The target was large ribosomal subunit protein uL24 from a Planctomycetaceae bacterium.

Target sequence: MAIRIKVGDMVKVLAGDDREEGRVTSINHATRMVVVEGMNKVKKSVRRSQKNPRGGKLDKEMPLPISRVQFLCPSCGKGTRLGARVNADKSKVRHCKKCKWEEEISPARSN

Starting nanobody sequence: QVQLVESGGGLVQAGGSLRLSCAASGFTSDYRLEAWYRQAPGKEREWVAAIFVGGSWDRYADSVKGRFTISRDNAKNTVYLQMNSLKPEDTAVYYCNVKDFATRSDDNQYWGQGTQVTVSA

Predicted complex (target, then binder):
Amino acid sequence: MAIRIKVGDMVKVLAGDDREEGRVTSINHATRMVVVEGMNKVKKSVRRSQKNPRGGKLDKEMPLPISRVQFLCPSCGKGTRLGARVNADKSKVRHCKKCKWEEEISPARSN
Amino acid sequence: QVQLVESGGGLVQAGGSLRLSCAASGFTSDYRLEAWYRQAPGKEREWVAAIFVGGSWDRYADSVKGRFTISRDNAKNTVYLQMNSLKPEDTAVYYCNVKDFATRSDDNQYWGQGTQVTVSA
Repeated sequence: MAIRIKVGDMVKVLAGDDREEGRVTSINHATRMVVVEGMNKVKKSVRRSQKNPRGGKLDKEMPLPISRVQFLCPSCGKGTRLGARVNADKSKVRHCKKCKWEEEISPARSN
Repeated sequence: QVQLVESGGGLVQAGGSLRLSCAASGFTSDYRLEAWYRQAPGKEREWVAAIFVGGSWDRYADSVKGRFTISRDNAKNTVYLQMNSLKPEDTAVYYCNVKDFATRSDDNQYWGQGTQVTVSA
């Protein structure tokens, strides 16, 4: 099952009232989980290391199921599910199911 | 009172550049999606580019990728559209649009008056 949301997309988390939009920072395709900036935060103990010399407890955005997020369409501004289409020239697009917005996700190949 | 004022349109030859500005006032938060749309005569208004004020995120229509750049000056609360390598098909009235996510109302979007861009062959 293809995940049509990509890292860097703005998504709407299906819960909460305010600040429910955020940017996808990671996707795990095997588990179908996404991490959304500013969402689903917990405090996590972090060991002292070269990357984290202080250690201690830090806020960490935990993964959410992809079913709990919708792509935020940059055209209509609504949370939406994405469709996909393969054009005659073999280019692939993803598209908003609520408006005419679309974006190429792989280019045409004639060979 | 929310106001959006576009400027920077004009006549330019193909291959030229213009920078559009949209000065925003009256918003109470920085949780907004700011966008440019355009409408050519006889055509429907189409989305061109968007930037999310609360983060480092922007998107472009495929027809303008690599040629147009959206950006913001946060101190001036102004969004820009830098348009390079202009083509005659870019001729349109360009509109600034803001969707304010700080409210839960469907009436959360605002439009500017538009600025004309004309690209001659």

All structures and outcomes described here were computed predictions about the interface, not measurements.

## Design 1: W57V

With W57V, the complex was predicted to form far less readily. In the binder's CDR2 loop, Trp57 had hydrogen-bonded to the backbone of target Gly8 and rested against Met10, Arg23 and Pro74. The variant could not be placed reliably, plausibly because valine lacks both the broad ring and its hydrogen-bond donor.

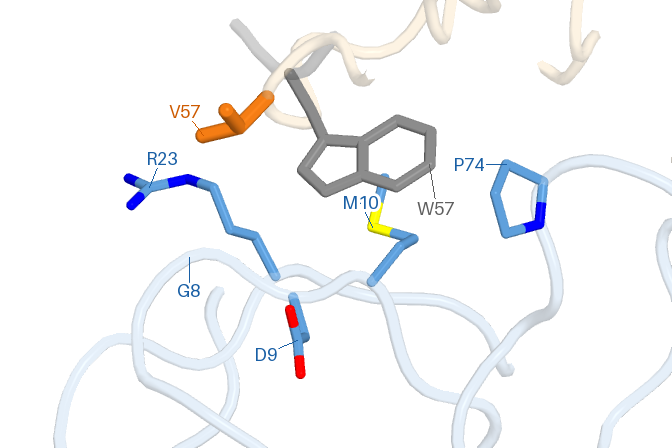
W57V near target Gly8, Met10, Arg23 and Pro74, with the old side chain gray, the new one orange and target residues blue. Here and below, any dashes link polar atoms that lie close in one sampled model; the description keeps to bonds found in a majority of the models.

## Design 2: L33D and F52I

Carrying L33D and F52I, the binder gripped the target far worse in the model, with no dependable orientation. Leu33 in CDR1 had covered target Pro74, and Phe52 in CDR2 had met target Met10. Burying a charge, removing an aromatic ring, or both could have been responsible.

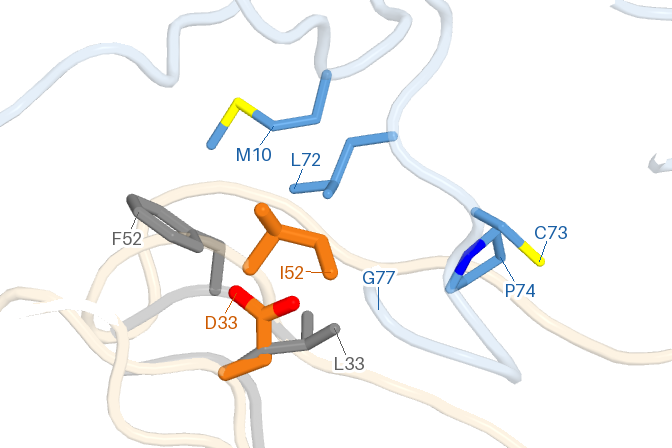
L33D and F52I beside target Met10, Leu72 and Pro74.

## Design 3: Y31D and K99E

The Y31D, K99E variant was predicted to bind far less tightly than the baseline, still the starting sequence. Binder Tyr31 in CDR1 had engaged target Arg19 and Glu21, while Lys99 in CDR3 had hydrogen-bonded to the target's Ser75 backbone. No trustworthy arrangement emerged, but aspartate might repel Glu21, and glutamate cannot replace lysine as a donor.

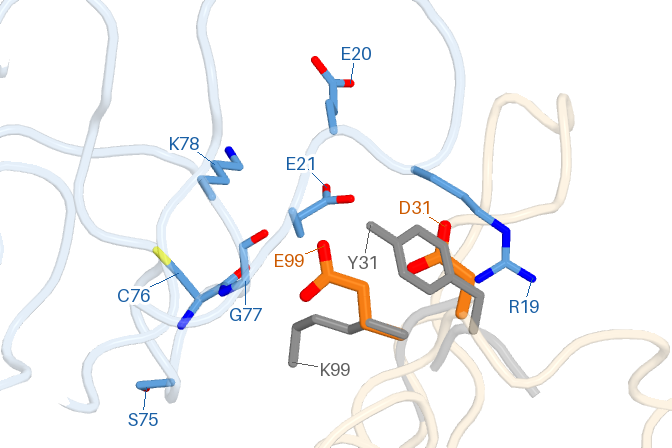
Y31D and K99E with target Arg19, Glu21 and Ser75.

## Design 4: W57F

The short version for W57F: likely much worse binding. The model found no convincing placement even though the binder kept an aromatic ring here. This suggested that tryptophan's larger surface, its bond to target Gly8, or both mattered.

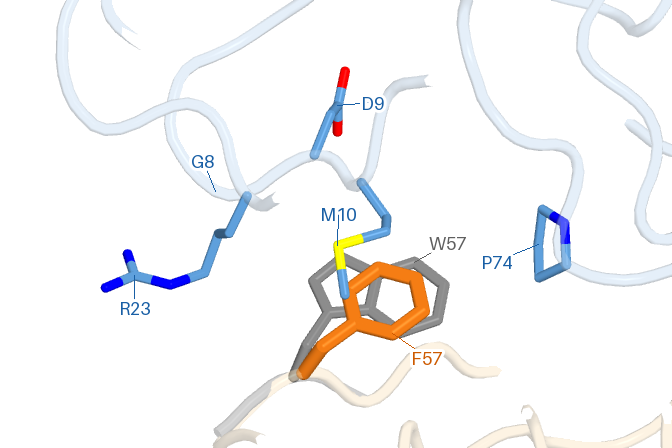
W57F near target Gly8, Met10 and Pro74.

## Design 5: W57K and A102H

After W57K and A102H, the complex was expected to form far less readily, and its geometry was uncertain. Binder Ala102 in CDR3 had made no consistent contact. Losing Trp57 again was a plausible cause, although the two mutations were not separated.

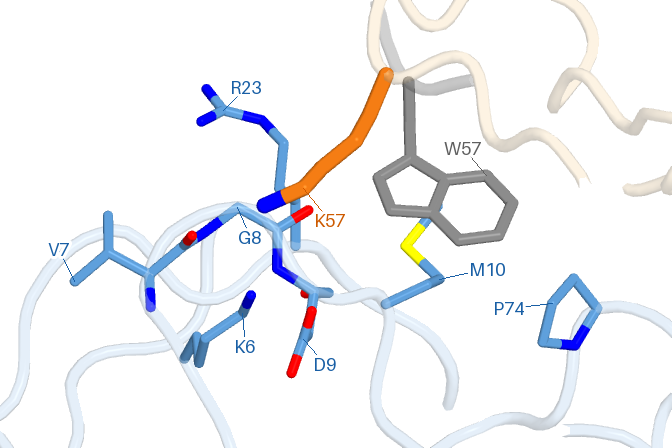
W57K among target Gly8, Asp9, Met10 and Arg23.

## Design 6: K99R

With K99R, the binder's predicted grip was far worse. Its Lys99 had lain along target Cys76 and Gly77 while bonding to Ser75. Arginine kept the charge, but its broad tip may have fitted poorly; no reliable structure was available to check this.

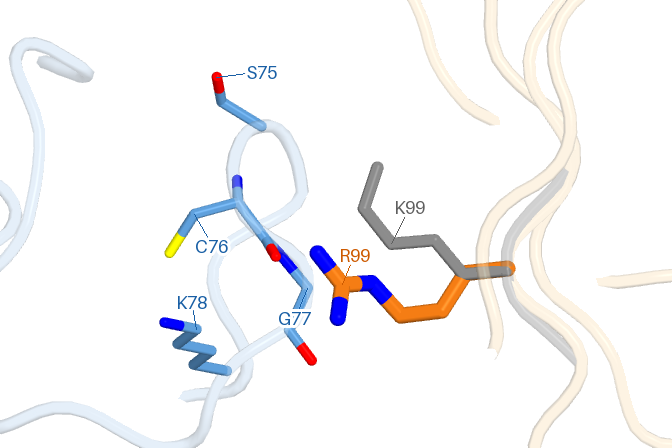
K99R beside target Ser75, Cys76 and Gly77.

## Design 7: F101L

The F101L variant was predicted to bind more tightly than the baseline. Phe101 in CDR3 had leaned on target Glu21 and Leu72, whereas leucine met Gly77. Binder Ala50 and Phe52 also reached target Pro74 and Leu72, respectively, so the smaller side chain perhaps let its neighbors settle closer. F101L was carried forward.

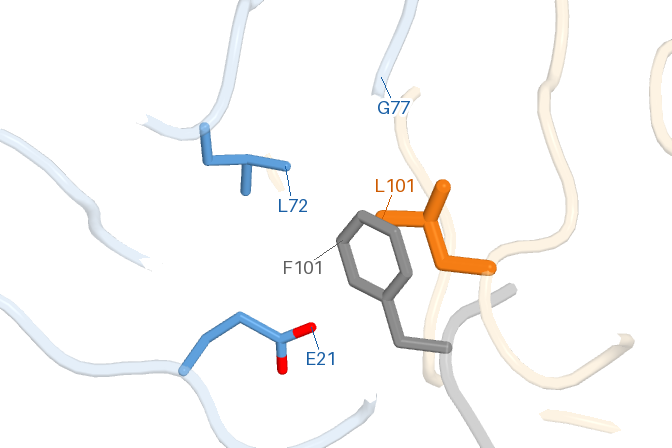
F101L with target Glu21, Leu72 and Gly77.

## Design 8: Y31R and S56D

In brief, Y31R with S56D meant better predicted binding. Binder Tyr31 had packed against and hydrogen-bonded to target Glu21; arginine formed a salt bridge there and bonded to the target's Arg19 backbone. CDR2 position 56 kept its backbone bond to target Arg23. Charge pairing was the likelier explanation, though it was not isolated here. Both mutations joined the baseline.

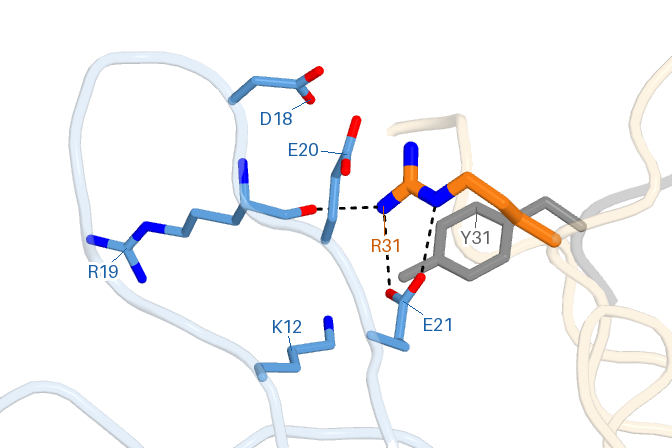
Y31R near target Arg19 and Glu21.

## Design 9: L33S and R59Y

Given L33S and R59Y, the modelled complex formed far less readily. Binder Ser33 lost hold of target Pro74. In CDR2, Tyr59 bonded to the target's Met10 backbone and touched Phe71 and Pro74, but gave up arginine's salt bridges to target Asp9 and Glu103. Either loss could have outweighed the new contacts.

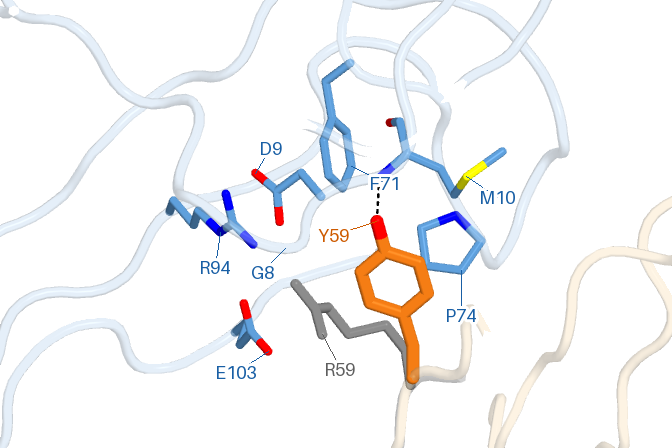
R59Y among target Asp9, Met10, Phe71 and Glu103.

## Design 10: K99Y

With K99Y, the binder was predicted to grip the target worse. Tyrosine lay against target Cys76 and Gly77, and the hydrogen bond shifted from the backbone of Ser75 to that of Cys76. The ring apparently did not compensate for lysine's original bond or its charge.

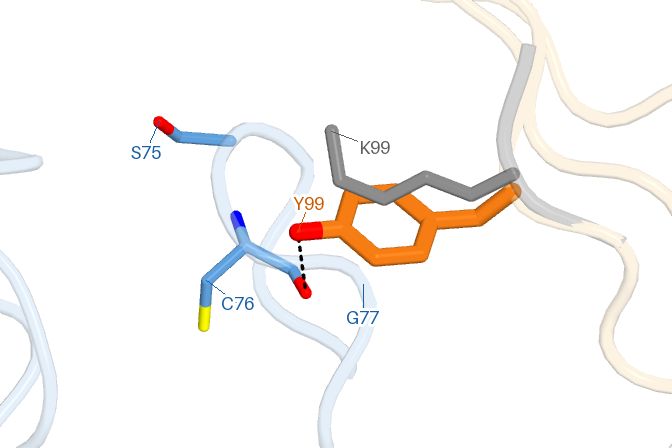
K99Y alongside target Ser75, Cys76 and Gly77.

## Design 11: R31N and K99M

The R31N, K99M variant was computed to bind far less tightly than the baseline. Binder Asn31 offered target Glu21 a hydrogen bond in place of a salt bridge. Binder Met99 covered target Ser75 through Gly77 without bonding to their backbone. Both sites stayed in contact, suggesting that the kind of interaction mattered.

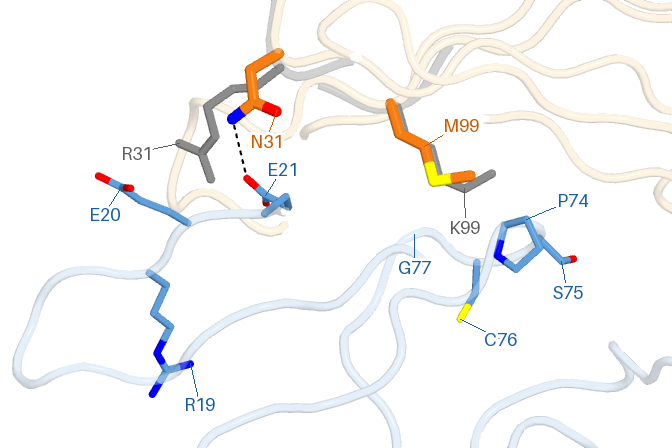
R31N and K99M with target Glu21, Ser75 and Cys76.

## Design 12: F52Y and K99Q

The forecast for F52Y with K99Q: likely no change in binding. Binder Tyr52 added hydrogen bonds to target Arg19 and Glu21, and Gln99 bonded to the backbone of target Ser75 and Gly77. However, binder Ala50 and Arg59 came away from target Pro74, so gains and losses may have cancelled. Neither mutation was kept.

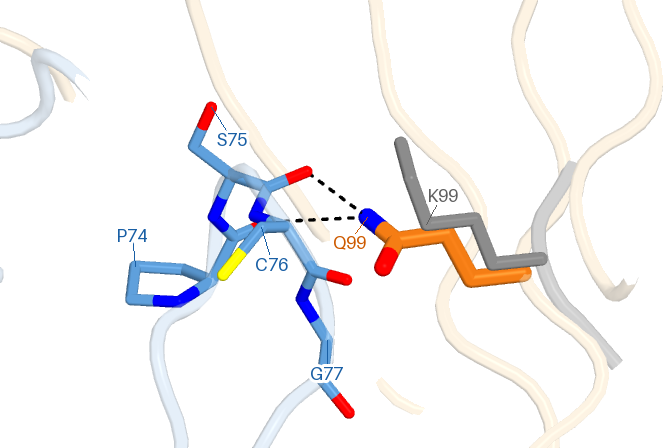
K99Q next to target Ser75, Cys76 and Gly77.

## Design 13: D56M

After D56M, the complex was expected to form about as readily. Binder Asp56 had bonded to target Arg23 through its own backbone, while methionine only grazed that residue. This side chain seemed to matter little, and the baseline retained aspartate.

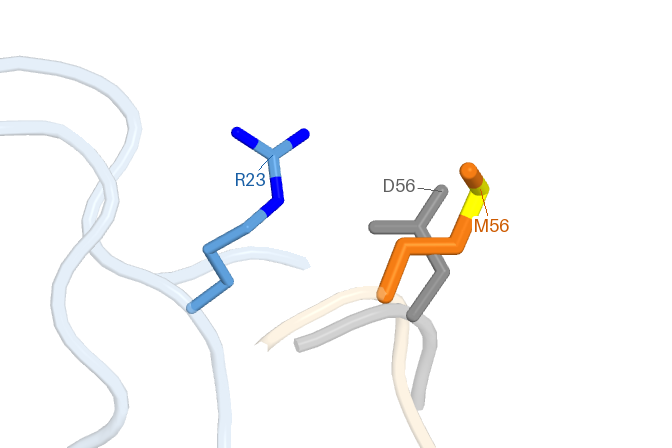
D56M beside target Arg23.

## Design 14: R31K and L101F

With R31K and L101F, the modelled grip weakened. Binder Lys31 only brushed target Glu20 and Glu21, perhaps lacking arginine's reach. The restored Phe101 added contact with target Lys12, but framework Asp62 and Lys65 lost their links to target Glu104 and Glu103. Either mutation could have contributed.

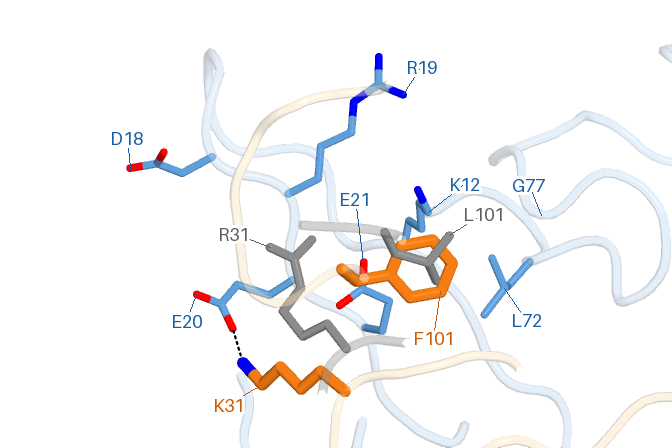
R31K and L101F near target Lys12, Glu21 and Leu72.

## Design 15: R31I and L33G

The R31I, L33G variant was predicted to bind far less tightly than the baseline. Binder Ile31 had no charge to pair with target Glu21 and hardly reached it, while Gly33 had no side chain to cover target Pro74. Binder Phe52 gained contact with that proline, apparently without making up the difference.

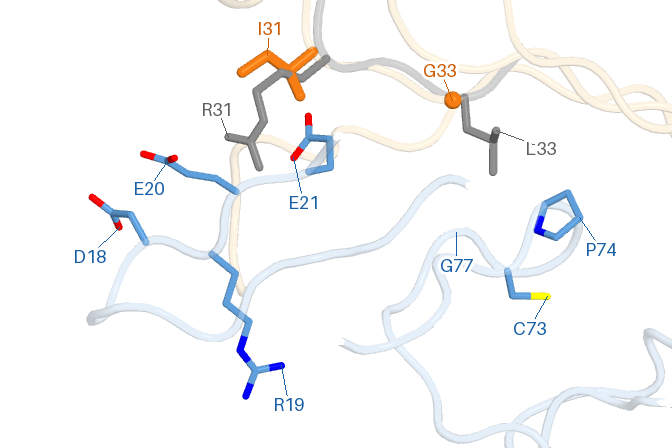
R31I and L33G with target Glu21 and Pro74.

## Design 16: L33T

The short version for L33T: much worse predicted binding. Threonine, shorter and more polar than leucine, made no lasting contact with target Pro74. This single mutation supported what the aspartate, serine and glycine combinations had suggested: binder position 33 probably needed hydrophobic reach.

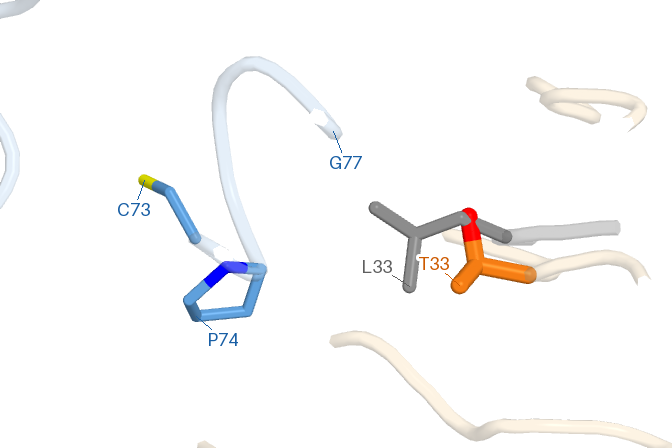
L33T near target Cys73, Pro74 and Gly77.

## Design 17: G55V

With G55V, the complex was predicted to form more readily. Gly55 in CDR2 had made no regular contact, whereas valine rested on target Met10, joining binder Phe52 and Trp57. Fuller cover of this nonpolar side chain probably outweighed binder Ala50 leaving target Pro74. G55V entered the baseline.

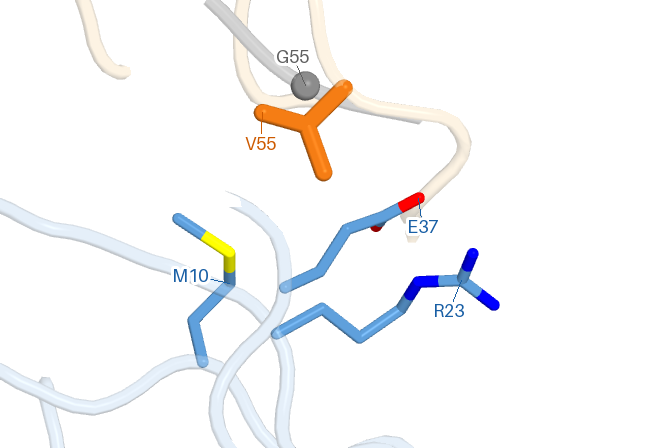
G55V with target Met10, Arg23 and Glu37.

## Design 18: R31Y

With the reversion R31Y, the binder's computed grip was far worse. Tyrosine touched and hydrogen-bonded to target Glu21, but the salt bridge was gone. Binder Trp57 also lost target Arg23, and binder Leu101 lost target Glu21 and Leu72. This isolated the value of Arg31, which may have helped seat the other loops.

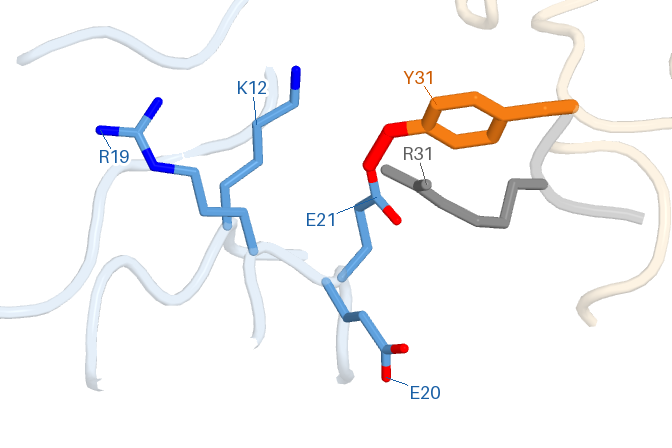
R31Y beside target Arg19 and Glu21.

## What the predictions favored

The best overall was design 17, which combined Y31R, G55V, S56D and F101L. It was predicted to bind far better than the starting nanobody, with a confidently modelled interface.

Final sequence: QVQLVESGGGLVQAGGSLRLSCAASGFTSDRRLEAWYRQAPGKEREWVAAIFVGVDWDRYADSVKGRFTISRDNAKNTVYLQMNSLKPEDTAVYYCNVKDLATRSDDNQYWGQGTQVTVSA

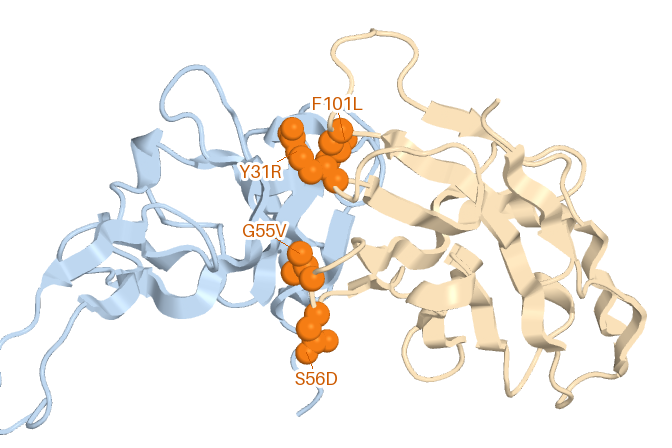
The final complex, with the target pale blue, the binder pale orange and the side chains from Y31R, G55V, S56D and F101L as orange spheres.

The predictions favored hydrophobic cover for target Met10, Leu72 and Pro74. The binder supplied it through Leu33, Phe52, Val55, Trp57, Leu101 and framework Trp47. Bigger was not always better: position 57 preferred tryptophan to phenylalanine, but position 101 preferred the smaller leucine.

Around that patch, they favored well-matched polar partners: binder Arg31 for target Glu21, binder Arg59 for target Asp9 and Glu103, and a slender donor at position 99 for the target's Ser75 backbone. Lysine served there, as did glutamine alongside F52Y. Framework Tyr37, Glu44, Asp62 and Lys65 added polar contacts but were never varied, while position 56 tolerated change.

The models argued against shrinking binder Leu33 or making it polar, replacing Trp57 or Arg31, and giving position 99 a bulky tip or a side chain unable to donate a hydrogen bond.